Interviewer: How does a binder grip a helical surface where greasy side chains lie among charged ones, covering the first without stranding the second? The target is a DNA polymerase beta domain protein region from Heyndrickxia: MRREIIAFLKEKIDPDFIILFGSYAKGYARPDSDVDIAFYKEGGMLTPYECFLYAQELADRLNKDVDLIDLNHASTVFQAQIFATGIVMDIKNENALNVKRMLAYCLYAKLNEERAEILKNIAESGAVYGR

The starting minibinder is: DIEEFLEAADEFLELAEELEKRNKERKDDDDDDEDILDEISSFITEFKEAKALLEEAKDDDKELYQKGMRQLNDAALQLVELLDLEREEREANR

The two are predicted to dock like this:
Amino acid sequence: MRREIIAFLKEKIDPDFIILFGSYAKGYARPDSDVDIAFYKEGGMLTPYECFLYAQELADRLNKDVDLIDLNHASTVFQAQIFATGIVMDIKNENALNVKRMLAYCLYAKLNEERAEILKNIAESGAVYGR
Amino acid sequence: DIEEFLEAADEFLELAEELEKRNKERKDDDDDDEDILDEISSFITEFKEAKALLEEAKDDDKELYQKGMRQLNDAALQLVELLDLEREEREANR
């Protein structure tokens, strides 16, 4: 399965790195579980439609449902979760992997603290005039 | 780009130090929770060491450079996991 995913994505996209995430990465996938795959390509801009078509073609090859995520379009929270819980399947550009991962962790941590501070300020202000 | 990486690492370290300060100032009856503070303090030490390693390597030792970046990411993951556990505890108490 992993060798097939790498070969397909290398041929179609040639990404800087590939990450397996979700139930297959966590080790509790069932036979009918989706295969969750993320990739990153610097300067690459697959449309959501292109990602969808590649996901369907790969699904046909694997005989499994495939969810294919372009990290360039994933939210900060989603990126951090993918990096934190995923398995790196292939690395063409280790610098890209290390930079994107650190940025995702940093932005996630900042967002988490900003959210906590906002919720705290709302609770403390509690006033009818409050912000 | 190593400069972008180091800037993100610096910002992450500042956040971790702020979190450490906040946890040191918090007083409660449960001293067993000081393990979380020890983990944050250990992270800060480990992160600073890895950052120094990376700064030393950036000019001409490609393997040391990549080792430093990997160590910083491994340390950052530890803090992300701590933040997730703290958040889950807050949400469970709502």

Designer: It must match both shape and charge. Every structure and verdict here comes from prediction rather than measurement.

Interviewer: Trial 1 mutates the binder with A8V, F12Y and F47L. A8 grazes target M102, L103 and C106, F12 rests on Y105, C106 and A109, and F47 meets M102. Should I expect binding to stay intact?

Designer: No, it is predicted to be far worse, with no reliable pose. These neighbouring changes may disturb the hydrophobic centre, but I cannot separate them.

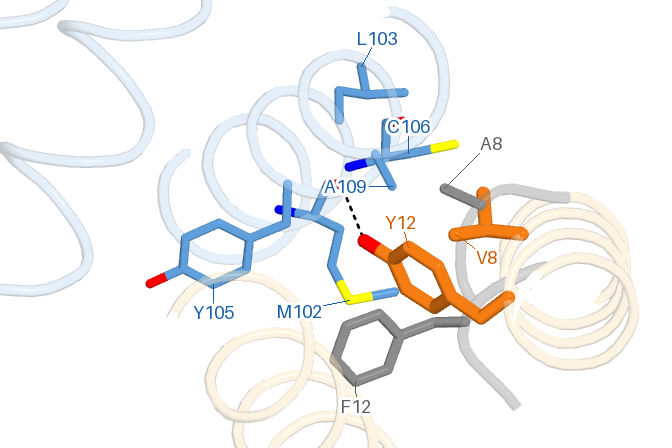
Binder F12Y and A8V near target M102, Y105 and C106, with old side chains gray, new ones orange and target residues blue. Throughout, dashed lines are the polar contacts of just the one model drawn; the discussion ignores those that don't recur across predictions.

Interviewer: Binder N73, on helix 3, hydrogen-bonds to the target backbone at N98 and M102 and touches R101. Identify the impact of N73R.

Designer: Predicted binding falls sharply, and the pose becomes uncertain. Arginine is probably too long to keep those bonds, and brings positive charge beside R101.

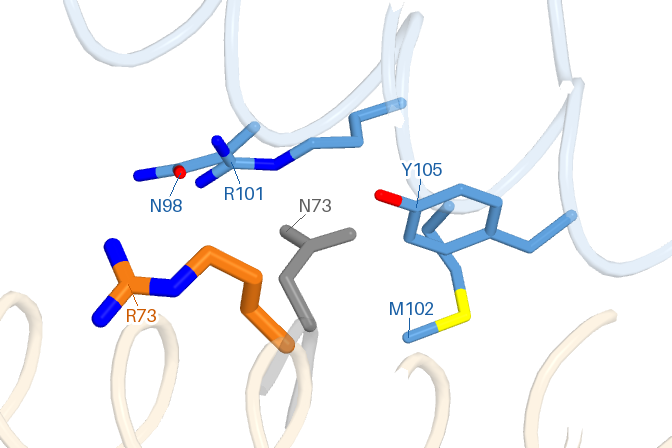
N73R beside target N98, R101 and M102.

Interviewer: Binder F5 covers target N98, V99 and M102, while L77 touches A84 and Y105. Is F5L with L77F better or worse than the baseline?

Designer: Worse, in the prediction, with no trustworthy pose. Either lost coverage at 5 or added bulk at 77 could be responsible.

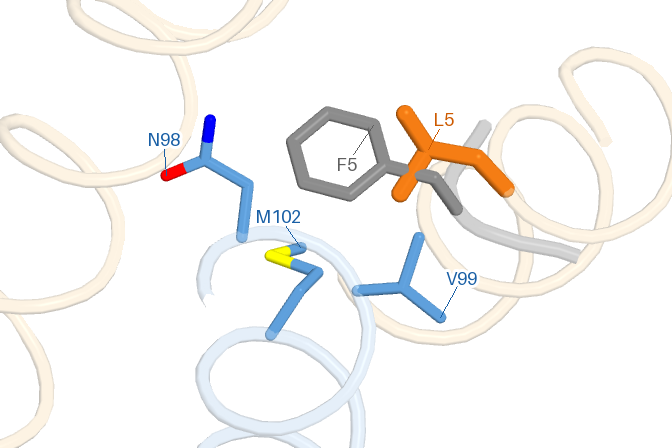
F5L beside target N98, V99 and M102.

Interviewer: Take F5M, L19R and N73L. F5 and N73 sit as before, and L19 brushes target E113. Should I expect a change?

Designer: Yes, a predicted change for the worse. R19 gains a salt bridge to E113, but M5 loses N98, and L73 cannot hydrogen-bond to the backbone. Those losses may outweigh the gain.

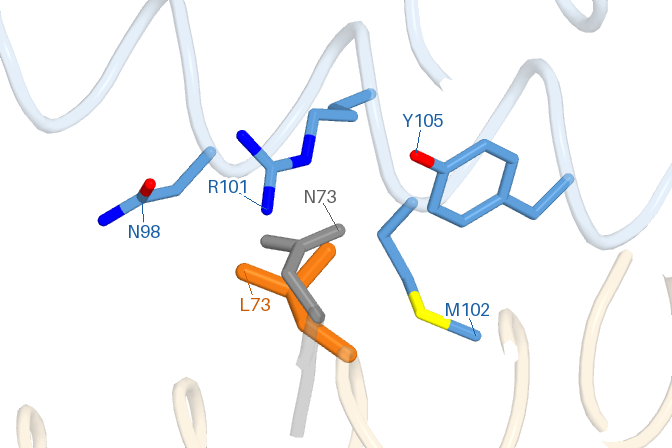
N73L beside target N98, R101 and M102.

Interviewer: What do F5L, E11W and Y65N do? Besides F5's contacts, E11 forms a salt bridge with target K110, and Y65 touches N95.

Designer: Predicted binding drops steeply, leaving no dependable pose. Two aromatic rings and a charge pair go together, so the cause is unclear.

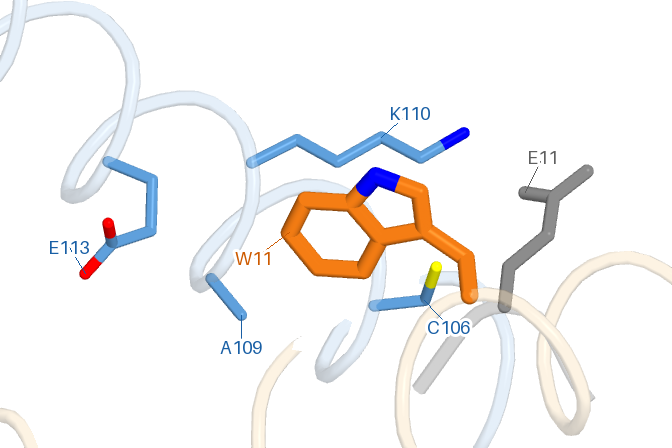
E11W near target C106 and K110.

Interviewer: Binder F47 meets target M102 from helix 2, and D84 hydrogen-bonds to Y108. Better or worse with F47Y and D84V?

Designer: Neither; modelled binding looks about equal. Y47 only skims M102, while V84 lies against Y108 and N112, perhaps making up for the lost bond.

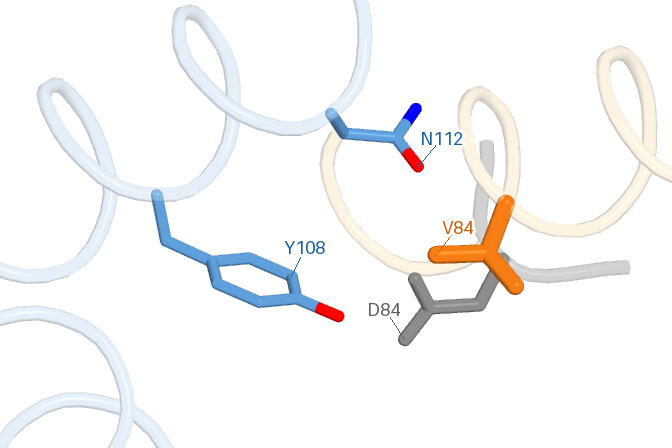
D84V beside target Y108 and N112.

Interviewer: Binder L15 touches target A109 and E113, R70 pairs with E94, and D84 bonds to Y108. Do L15H, R70S and D84Q leave binding intact?

Designer: They are predicted to weaken it greatly, with no settled pose. Since position 84 accepted valine, I suspect the lost leucine or salt bridge, though glutamine may behave differently.

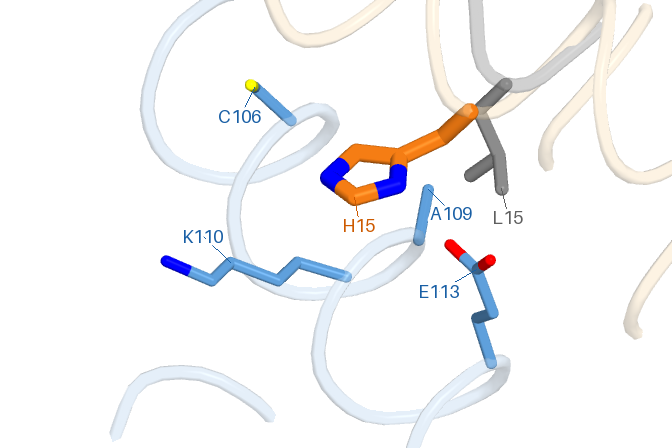
L15H near target A109 and E113.

Interviewer: Binder E91 forms a salt bridge with target R115. Identify the impact of E91L.

Designer: Predicted binding is essentially unaffected. L91 makes no lasting contact, while binder R22 picks up target E117. The original bridge seems dispensable, as exposed ones often are.

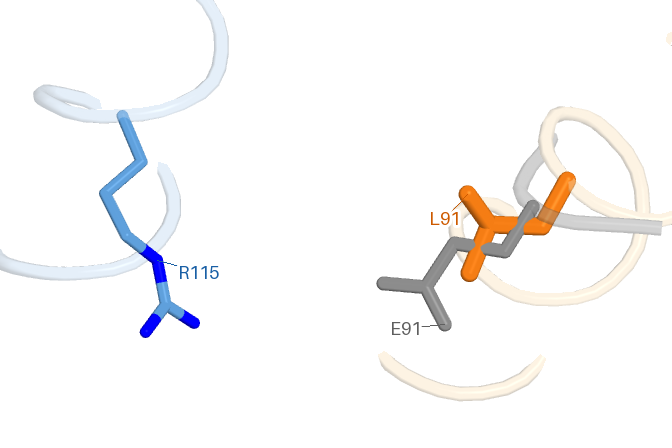
E91L with target R115.

Interviewer: Now L72F, V80A and L83V. L72 grazes target M102, V80 sits against Y105 and Y108, and L83 meets A109. Better or worse?

Designer: Far worse by prediction, and the binder has no clear placement. Shortening two side chains may leave a gap along helix 3, though F72 could contribute.

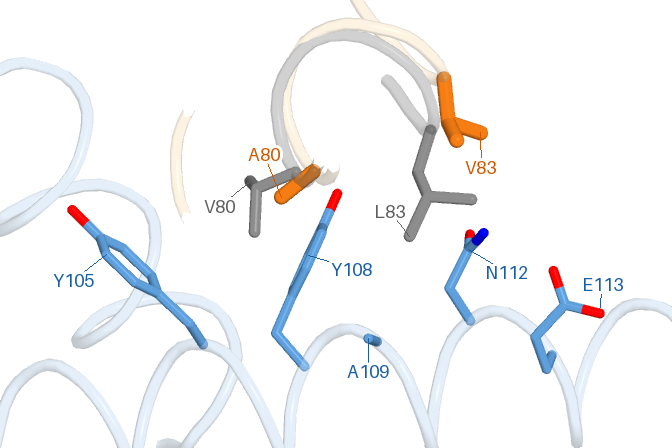
V80A and L83V near target Y105, Y108 and A109.

Interviewer: Binder L77 touches target A84 and Y105, and R87 brushes Y108 and N112. Should I expect L77Q with R87E to change binding?

Designer: Yes, for the better, the prediction says. Q77 keeps leucine's contacts and adds hydrogen bonds to R101, Y105 and the A84 backbone. E87 pairs with R115, displacing E91. Both plausibly help by supplying polar partners, and both enter the baseline.

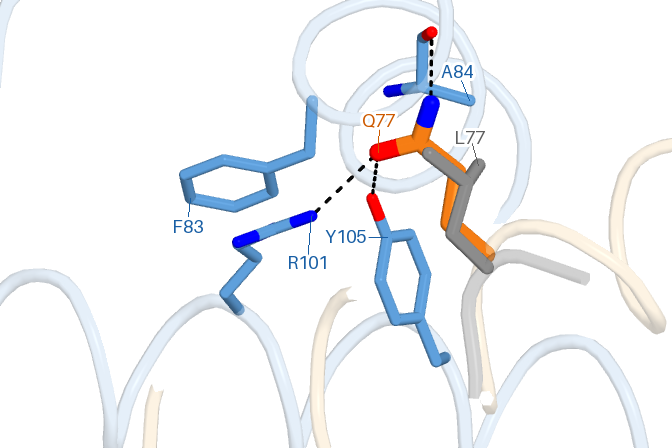
L77Q among target A84, R101 and Y105.

Interviewer: Binder M69 lies against target N98, and A76 against M102 and Y105. What is the impact of M69F with A76K?

Designer: A large predicted loss, without a credible pose. Lysine probably forces length and charge into a snug hydrophobic spot, but F69 is not tested separately.

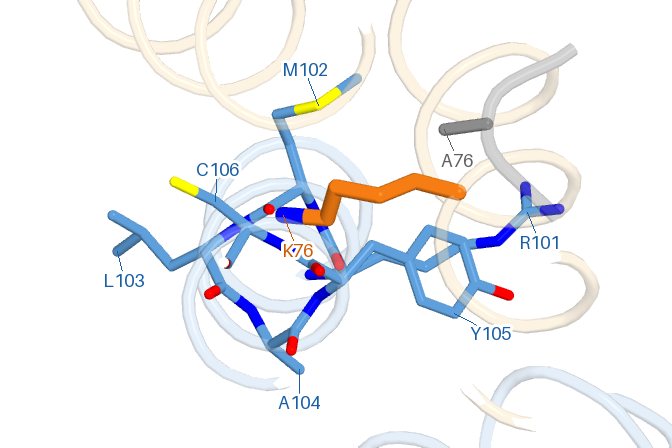
A76K near target M102 and Y105.

Interviewer: Binder E18, on helix 1, sits close to the like-charged target E113. Is E18R better or worse than the baseline?

Designer: Better, as modelled. R18 forms a salt bridge with E113, so this lone mutation apparently turns repulsion into attraction. It is carried forward.

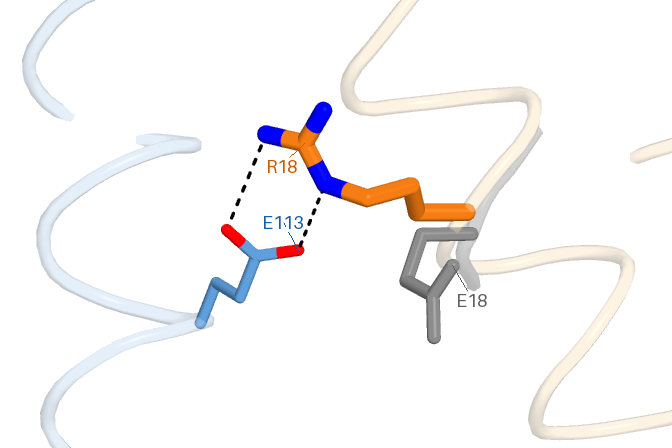
E18R beside target E113.

Interviewer: In this baseline, D1 skims target N95 and V99, A9 touches M102, and E11 touches C106. Does binding survive D1N, A9V and E11G intact?

Designer: It is predicted to suffer badly. N1 and G11 hold no stable contact, and V9 only grazes M102. Glycine may also destabilize helix 1.

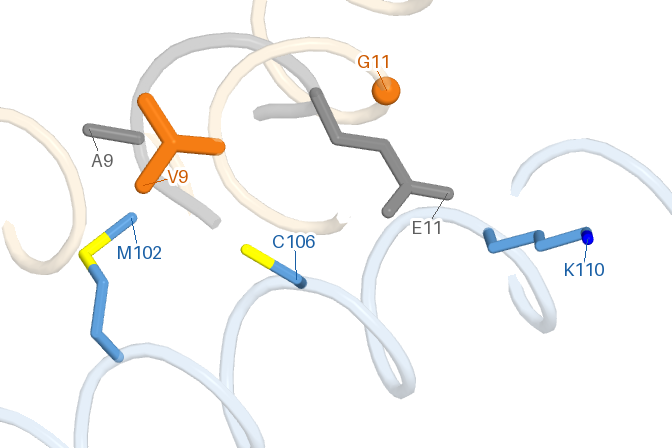
E11G and A9V near target M102, C106 and K110.

Interviewer: Binder E4 touches target V99, Q66 touches E94 and hydrogen-bonds to N95 and N98, and L72 grazes M102. Identify the impact of E4D, Q66F and L72F.

Designer: Predicted binding decreases. D4 hardly reaches V99, F66 loses the hydrogen bonds, and F72 meets M102 as binder F47 loses it. The new rings may simply fit poorly.

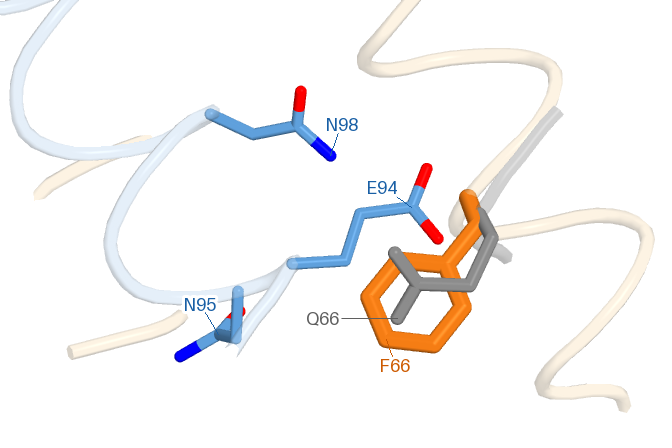
Q66F beside target E94, N95 and N98.

Interviewer: And D1G, Q66L and E88A, better or worse? D1 and Q66 sit as before, and E88 has no regular target partner.

Designer: Neither; predicted binding is about level. G1 and A88 change little, and L66 retains only E94. Glutamine's bonds appear expendable, so losing them probably doesn't explain the previous trial.

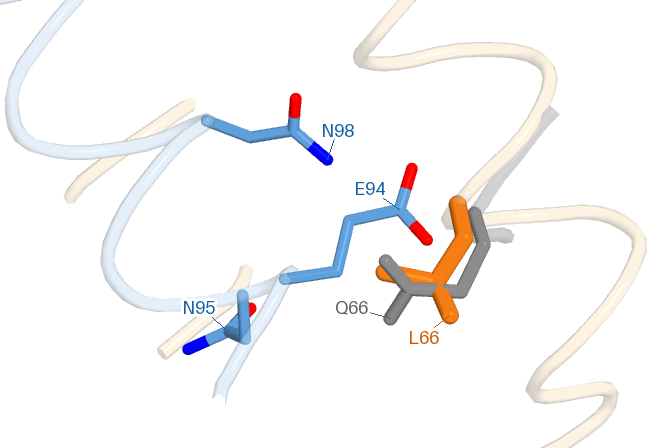
Q66L beside target E94, N95 and N98.

Interviewer: Binder A8 now touches target M102 and L103, F12 covers Y105, C106 and A109, and E81 brushes A84. Should I expect a change from A8L, F12L and E81H?

Designer: Yes, a predicted improvement. L8 keeps M102 and L103, L12 meets M102 and C106, and H81 settles against A84. Enlarging one side chain while shrinking its neighbour may improve the fit, though none earns individual credit. All three join the baseline.

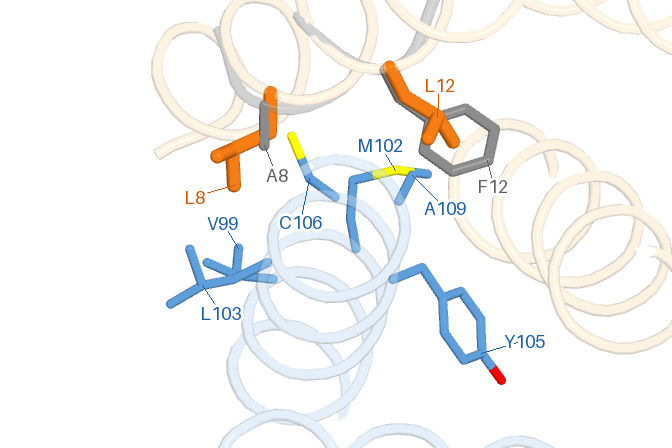
F12L and A8L near target M102, L103 and C106.

Interviewer: What do L12K, N73S and Q77Y do? L12 touches target M102 and C106, N73 bonds to the backbone, and Q77 to A84, R101 and Y105.

Designer: Predicted binding falls a long way, with no convincing pose. Burying lysine and disrupting both hydrogen-bonding sites could each be costly.

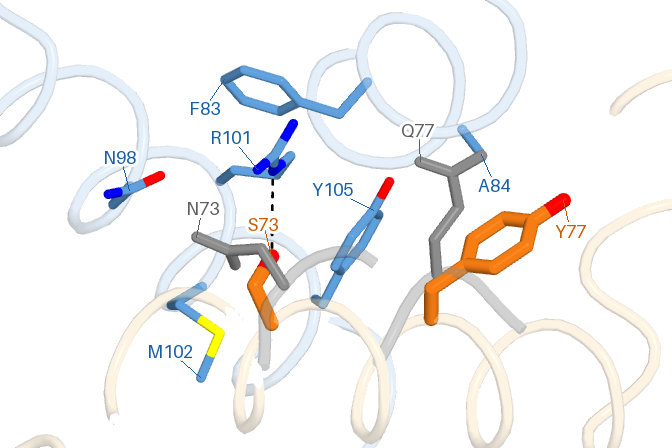
N73S and Q77Y near target A84, N98, R101 and Y105.

Interviewer: Binder R18 pairs with target E113, Q66 touches E94 and bonds to N98, and D74 pairs with R101. Better or worse with R18Y, Q66R and D74Q?

Designer: Much worse, as computed, and the pose is unresolved. Removing both salt bridges is a plausible cause, although R66 may matter too.

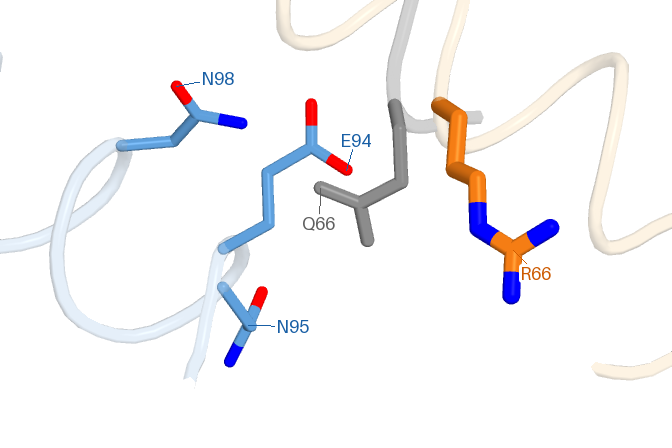
Q66R near target E94, N95 and N98.

Interviewer: Binder D1 now hydrogen-bonds to target N95, F5 covers N98, V99 and M102, and L8 meets M102 and L103. Do D1E, F5N and L8F leave binding intact?

Designer: No, the predicted loss is large. E1 keeps its bond and F8 adds C106, but N5 merely grazes V99, and binder F47 loses M102. Stripping hydrophobic cover from position 5 is my main suspect.

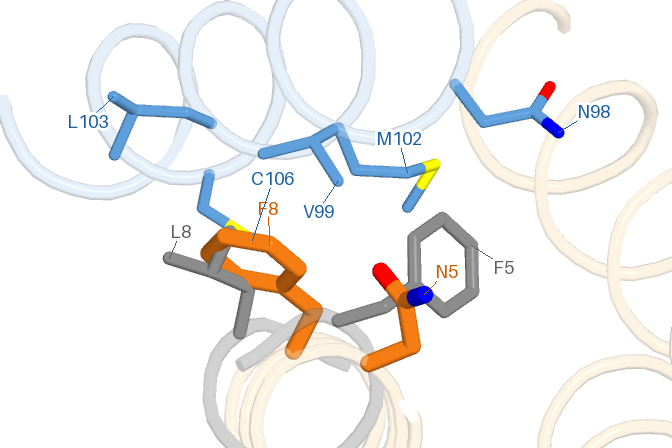
L8F and F5N near target V99, M102 and C106.

Interviewer: Which design comes out best overall?

Designer: The one carrying A8L, F12L, E18R, L77Q, E81H and R87E. It is predicted to bind far better than the start, with a confident interface: DIEEFLELADELLELAERLEKRNKERKDDDDDDEDILDEISSFITEFKEAKALLEEAKDDDKELYQKGMRQLNDAAQQLVHLLDLEEEEREANR

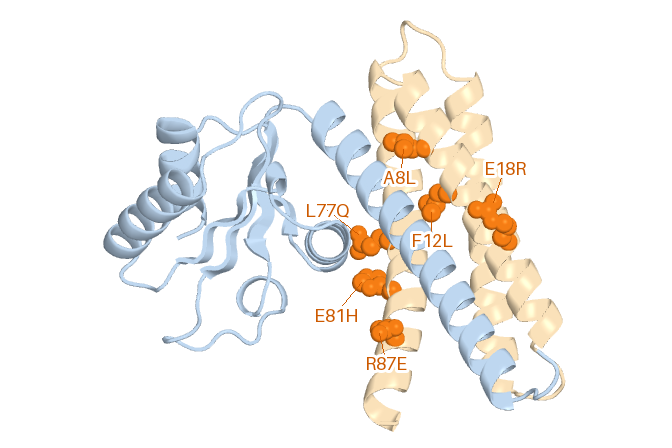
The final complex, target pale blue and binder pale orange, with side chains that differ from the start as orange spheres.

Interviewer: So what does this target want from a binder?

Designer: The predictions favor hydrophobic cover around target M102, from binder F5, L8, L12, F47 and a small A76, continuing toward Y108 and A109 with V80, L83 and L15. Beside that, they favor amides: N73 for the target backbone, and Q77 for A84, R101 and Y105. Around the rim they favor complementary charges, with R18 and R22 facing E113, R70 facing E94, D74 facing R101 and E87 facing R115. Binder positions 66, 84 and 91 look more forgiving.

They argue against an acid at 18 and arginine at 73. Less certainly, since those mutations come in groups, they argue against replacing F5, putting lysine at 12 or 76, or shortening V80 and L83.